# A minibinder against a YafO family toxin

The target was a type II toxin-antitoxin system YafO family toxin from an unclassified Pseudomonas.

Target sequence: MQVDVHPDLESALGSDKATFVTRFCDWKKGDEFGSYFFGKNGGYRTPTLDFPQSQLMHVHLVPLHDVKQLGIWNRLSDRRSRKTSNRVLIYAERSSTQYLLIDILEEADDPHTIANMTTQEDKDMMYAYAAIANCYIESGDILIID

Starting binder: RRRRFRRRFRSLLRALRKALEKFRISTNFRRAFNVLATIYAAAEYYAQNTDDPELRREFERLEREYERARREYRRRRRR

Every structure and every effect on binding described here was predicted by computation, not measured.

## Helix 2 and the target surface around E138

The first candidate combined R8→I in binder helix 1 with V35→Y and T38→M in helix 2. R8 had rested on target I145, V35 had grazed target C135, E138 and S139, and T38 had lain against target A131, N134 and C135, hydrogen bonding to N134. Probably, these mutations left the binder holding the target far less tightly, as modelled. No reliable bound arrangement emerged. Larger side chains may have crowded helix 2, though no single mutation could be blamed. The starting design remained the parent, the best design so far and the base for the next candidate.

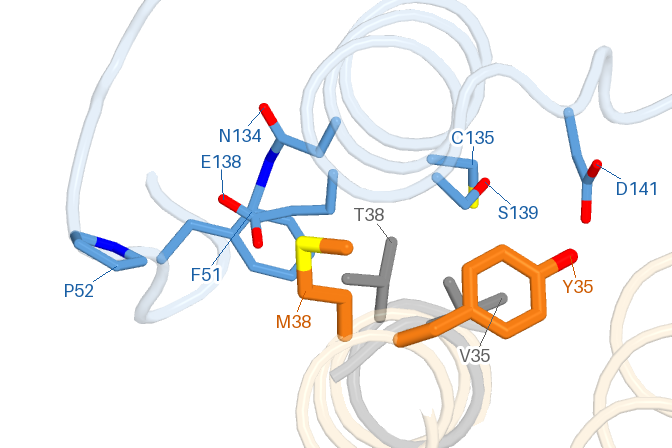
T38→M and V35→Y near target N134, C135, E138 and S139, with old side chains gray, new ones orange and target residues blue. Each close-up shows one of several predicted models, with close polar atoms joined by dashes; a bond that most other predictions lack is treated as absent in the text.

Next came R24→A, at a helix 1 position without lasting target contact, and R31→Q in helix 2. R31 had touched target E138 and S139 while sitting near the target's positive R94. Think of this pair as a predicted upgrade to binding. Q31 kept the packing and added a hydrogen bond to the E138 backbone. Relief of charge repulsion was a plausible reason, although R24→A may have contributed. Both mutations entered the parent.

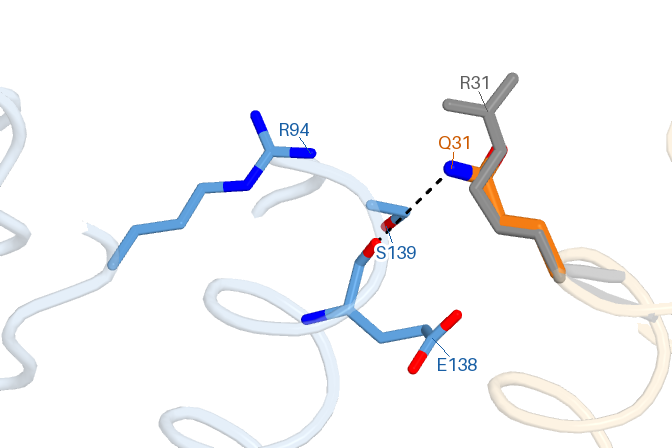
R31→Q beside target R94, E138 and S139.

N34→F replaced a helix 2 asparagine that had nestled against target F51 and E138 and hydrogen bonded to the latter. Applied to the parent, it strongly disfavored predicted binding. The binder could no longer be placed with confidence, perhaps because the ring was too bulky and could not supply the hydrogen bond.

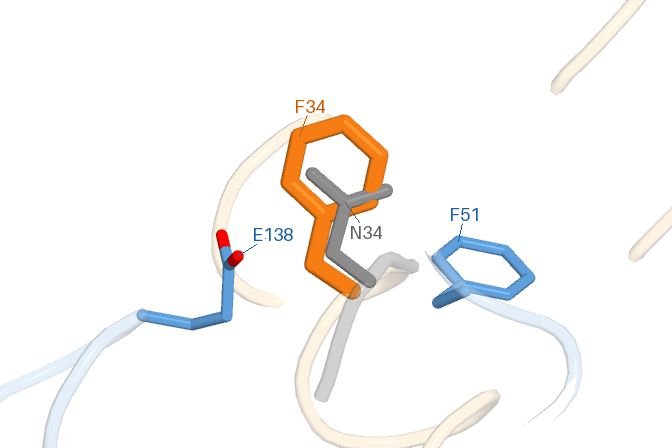
N34→F with target F51 and E138.

## The target's loops and the helix beside them

A41→S changed a helix 2 alanine that had only brushed target L49. For this mutation, computed binding was higher. S41 settled against L49 and hydrogen bonded to the backbone of target D50, suggesting that a small hydroxyl suited this loop. Elsewhere, binder R7 gained a hydrogen bond to the target D146 backbone, while binder E44 came near the similarly charged D50. This candidate became the parent.

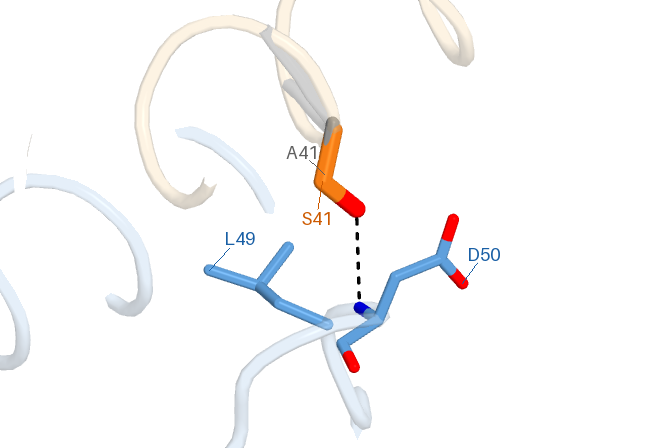
A41→S next to target L49 and D50.

The following candidate carried R8→E, R14→K and A37→Q. In helix 1, R8 had leaned on target I145 and R14 had formed a salt bridge with target D146; in helix 2, A37 had scarcely reached target F51. The predicted outcome was a large loss of binding, with no dependable picture of the complex. Reversing a charge near the target's acidic residues was one possible cause, but the mutations were not tested separately.

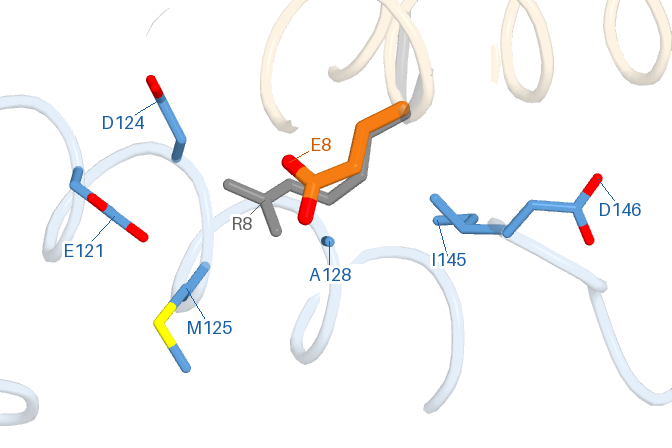
R8→E, laid onto the parent's pose, near target E121, D124, I145 and D146.

N34→S, A42→G and N49→D all fell in helix 2. N34 had engaged target F51 and E138, A42 had lightly touched target L49, Y127 and A131, and N49 had met target Q120. The trio probably left the binder gripping much less tightly, according to the prediction. Its placement became uncertain. Serine may have been too short to reach E138, glycine may have loosened the helix, and aspartate added negative charge near an acidic stretch.

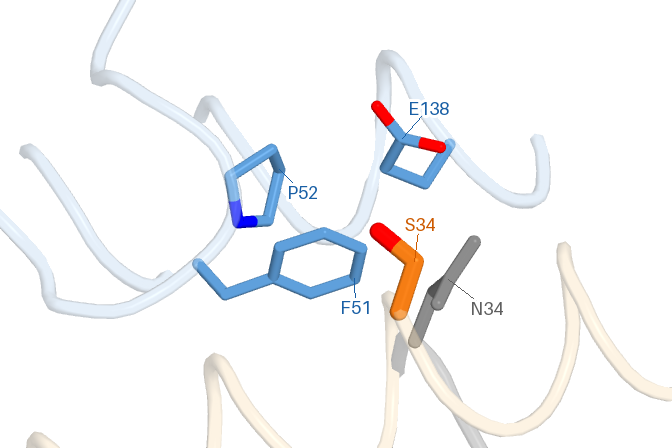
N34→S beside target F51, P52 and E138.

N34→Y again replaced the asparagine that had touched target F51 and bonded to E138. Think of it as a severe downgrade to expected binding. As with phenylalanine, no trustworthy complex formed in the model, so adding a hydroxyl apparently did not make a ring acceptable here.

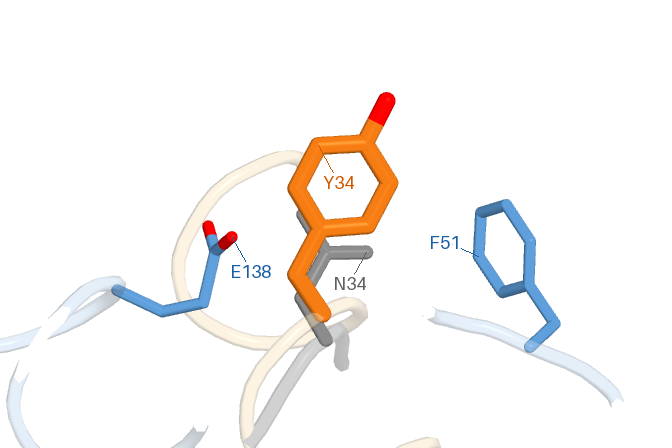
N34→Y with target F51 and E138.

N34→Q kept the amide that had bonded to target E138 but moved it out by one carbon. Applied to the parent, it disfavored modelled binding, though less than the rings had. Q34 contacted target F51, P52 and E138 without the hydrogen bond, and binder Q31 and V35 lost their packing against E138. The site seemed to need asparagine's reach as well as its chemistry, and N34 stayed.

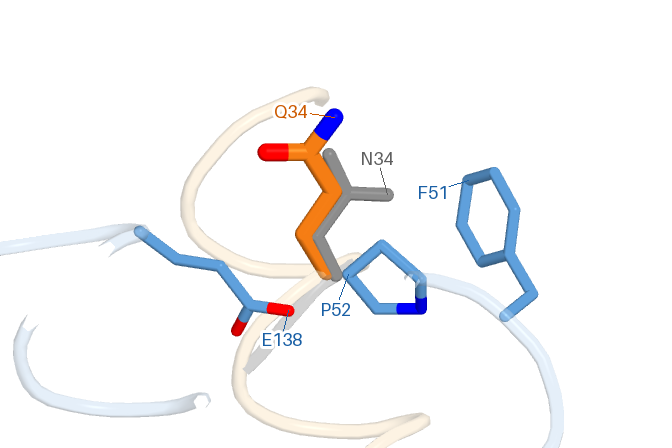
N34→Q among target F51, P52 and E138.

S41→L exchanged the serine that had lain against target L49 and bonded to the D50 backbone. For this mutation, predicted binding was lower. L41 only skimmed D50. Binder R7 lost its hydrogen bond to target D146, and binder E44 no longer sat close to D50. Since serine outperformed both alanine and leucine, hydrogen bonding probably mattered more here than hydrophobic bulk.

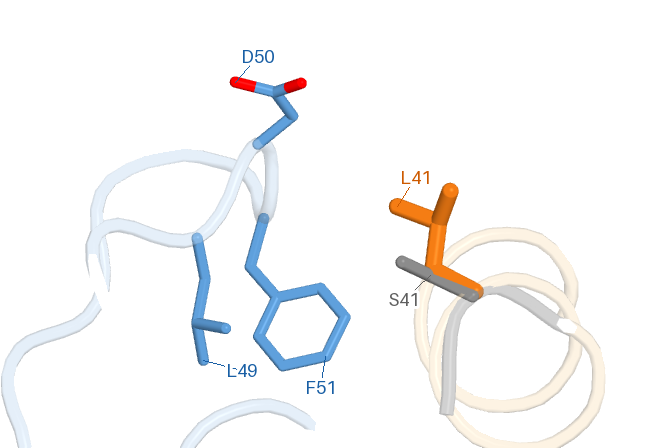
S41→L by target L49, D50 and F51.

T38→I altered the helix 2 threonine seated against target A131, N134 and C135. The outcome was a computed gain in binding. I38 retained those neighbors and also reached target F51. Isoleucine branches at the same carbon as threonine but is larger and nonpolar, so it likely filled the space between the target's helix and loop better. In the parent, T38 no longer showed its early hydrogen bond to N134, so losing the hydroxyl may have cost little. I38 was carried forward.

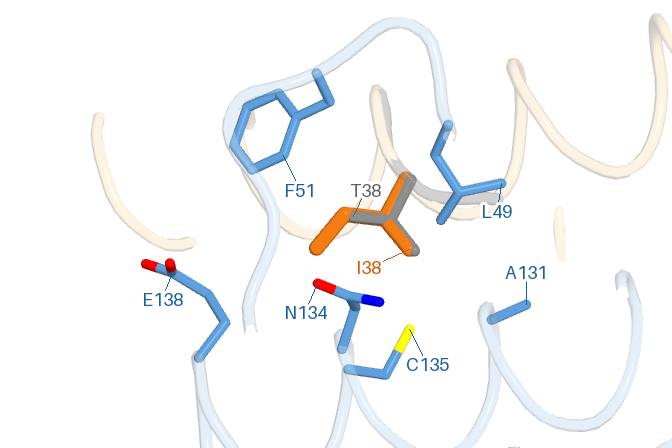
T38→I amid target F51, A131, N134 and C135.

## The patch around target D124 and the interface rim

Y46→F removed the hydroxyl from a helix 2 tyrosine that had pressed against target D124 and hydrogen bonded to its backbone. Probably, this left the binder holding on about as tightly in the model. F46 still touched D124, and neighboring binder Y45 gained packing and a hydrogen bond there, which may have compensated. The parent kept Y46.

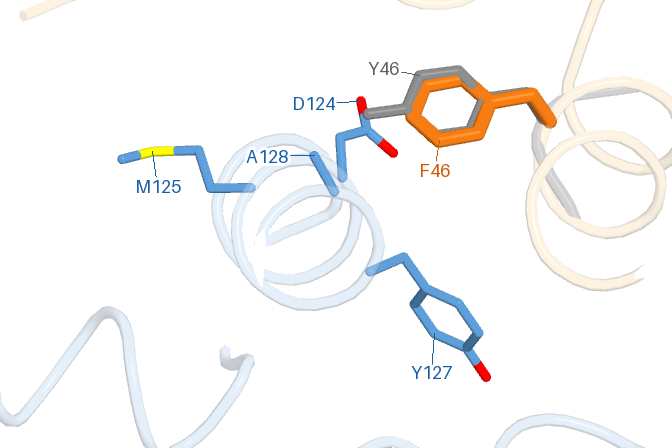
Y46→F near target D124, M125, Y127 and A128.

R4→E in helix 1 was paired with N49→F in helix 2. R4 had made a salt bridge with target E121, and N49 had rested against target Q120. Think of the pair as a major downgrade to predicted binding. E4 now faced E121 with the same charge, F49 still contacted Q120, and binder N34 lost touch with target F51. Turning attraction into repulsion was the likeliest explanation, though a cost from F49 could not be excluded.

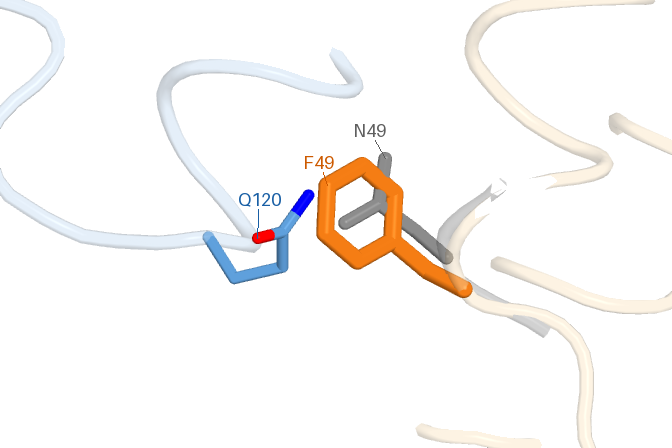
N49→F beside target Q120.

F23→Y added a hydroxyl to a helix 1 residue that had made no consistent contact with the target. Applied to the parent, it was about neutral for computed binding. Y23 likewise found no regular partner, which probably explained the result, and the parent was unchanged.

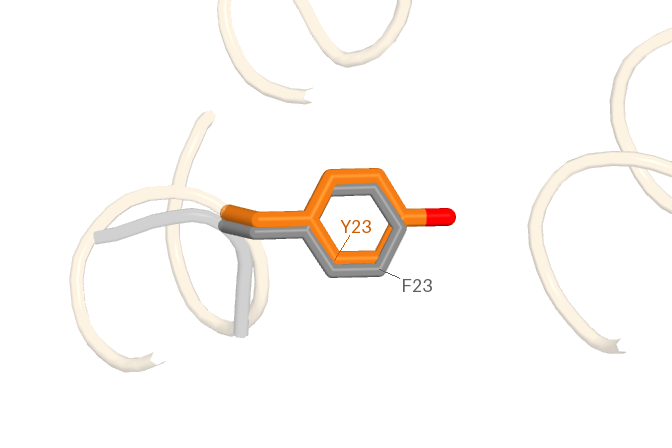
F23→Y, with no target residue near enough to be drawn.

Another candidate joined R7→Q in helix 1 with Y45→R and Y46→D in helix 2. R7 and Y46 had touched target D146 and D124, respectively, each bonding to the backbone. Y45 had hydrogen bonded to target Q120 and lain along K123 and Y127. For this set, expected binding was far lower, and the binder found no convincing position. Losing both rings may have stripped away packing, while the new charges could have been repelled by target K123 and D124.

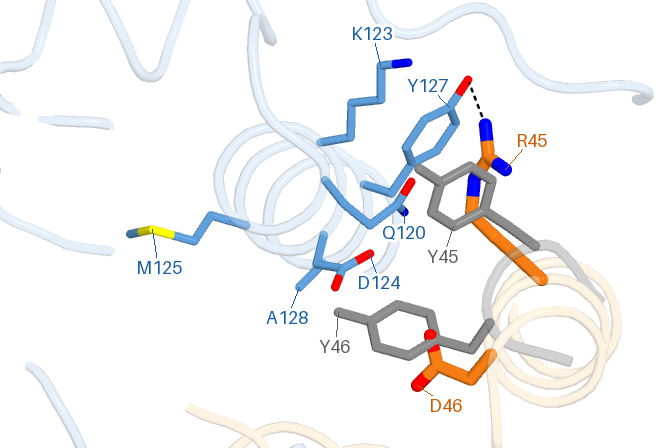
Y45→R and Y46→D near target Q120, K123, D124 and Y127.

R7→I, V35→D and Y46→H replaced binder residues that had contacted target D146, E138 and D124, respectively. The modelled outcome was a steep loss of binding. The binder adopted a different pose, in which none of the new residues held a persistent contact. An aspartate beside E138, together with the lost backbone hydrogen bonds of R7 and Y46, could have undermined the earlier arrangement.

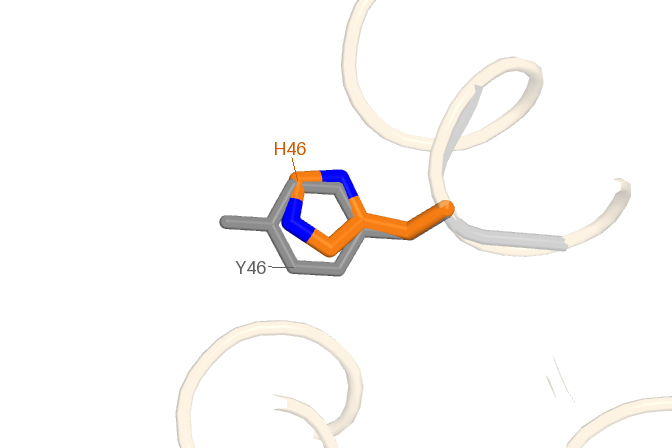
Y46→H, with the parent laid onto the new pose and no target residue near enough to be drawn.

F23→Y then returned alongside A37→S in helix 2 and Y66→I in helix 3. A37 had by now settled against target F51, whereas F23 and Y66 had no sustained target contact. These mutations probably left the binder holding the target more tightly, as predicted. S37 merely grazed F51, and Y23 and I66 stayed out of regular contact. Binder I38 traded target A131 for E138, and binder Y45 gained hydrogen bonds to the side chain and backbone of target D124. The mutated residues' own contacts did not explain the gain. F23→Y alone had been neutral, which pointed to the other mutations or the combination. All three were kept.

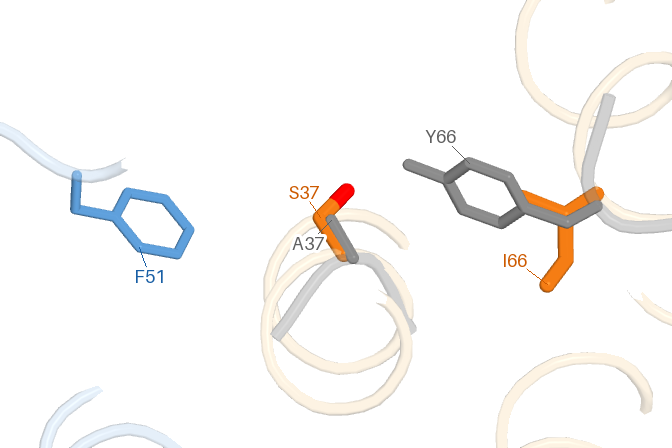
A37→S and Y66→I, shown with target F51.

## The interface as a whole

That candidate was the best overall, carrying F23→Y, R24→A, R31→Q, A37→S, T38→I, A41→S and Y66→I. Its predicted binding was far better than the starting design's, and its interface was modelled with confidence.

Final binder: RRRRFRRRFRSLLRALRKALEKYAISTNFRQAFNVLSIIYSAAEYYAQNTDDPELRREFERLEREIERARREYRRRRRR

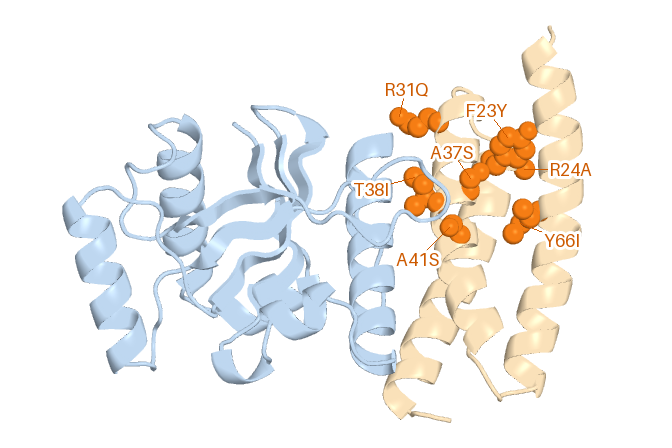
The final complex, with the target pale blue, the binder pale orange and side chains that differ from the start as orange spheres.

Along binder helix 2, the predictions favored a hydrophobic center with closely fitted polar neighbors. I38 and I39 covered target F51, C135 and L143. Around them, the preferred residues were a neutral glutamine at 31 near target R94, an asparagine at 34 to bond with target E138, and a small hydroxyl at 41 for the target's L49–D50 loop. Aromatic rings at 45 and 46 suited the patch around target D124, although the hydroxyl at 46 appeared dispensable.

On binder helix 1, the favored design kept positive side chains: R4 and R8 toward target E121, R7 and R14 toward target D146, and K22 toward target D141. Binder S11 and L12 lay against target I145.

The predictions most directly disfavored longer or aromatic side chains at binder position 34 and leucine at 41. With less certainty, because those mutations came in groups, they also argued against acidic residues at 4, 8, 35, 46 and 49, and against enlarging 35 and 38 together.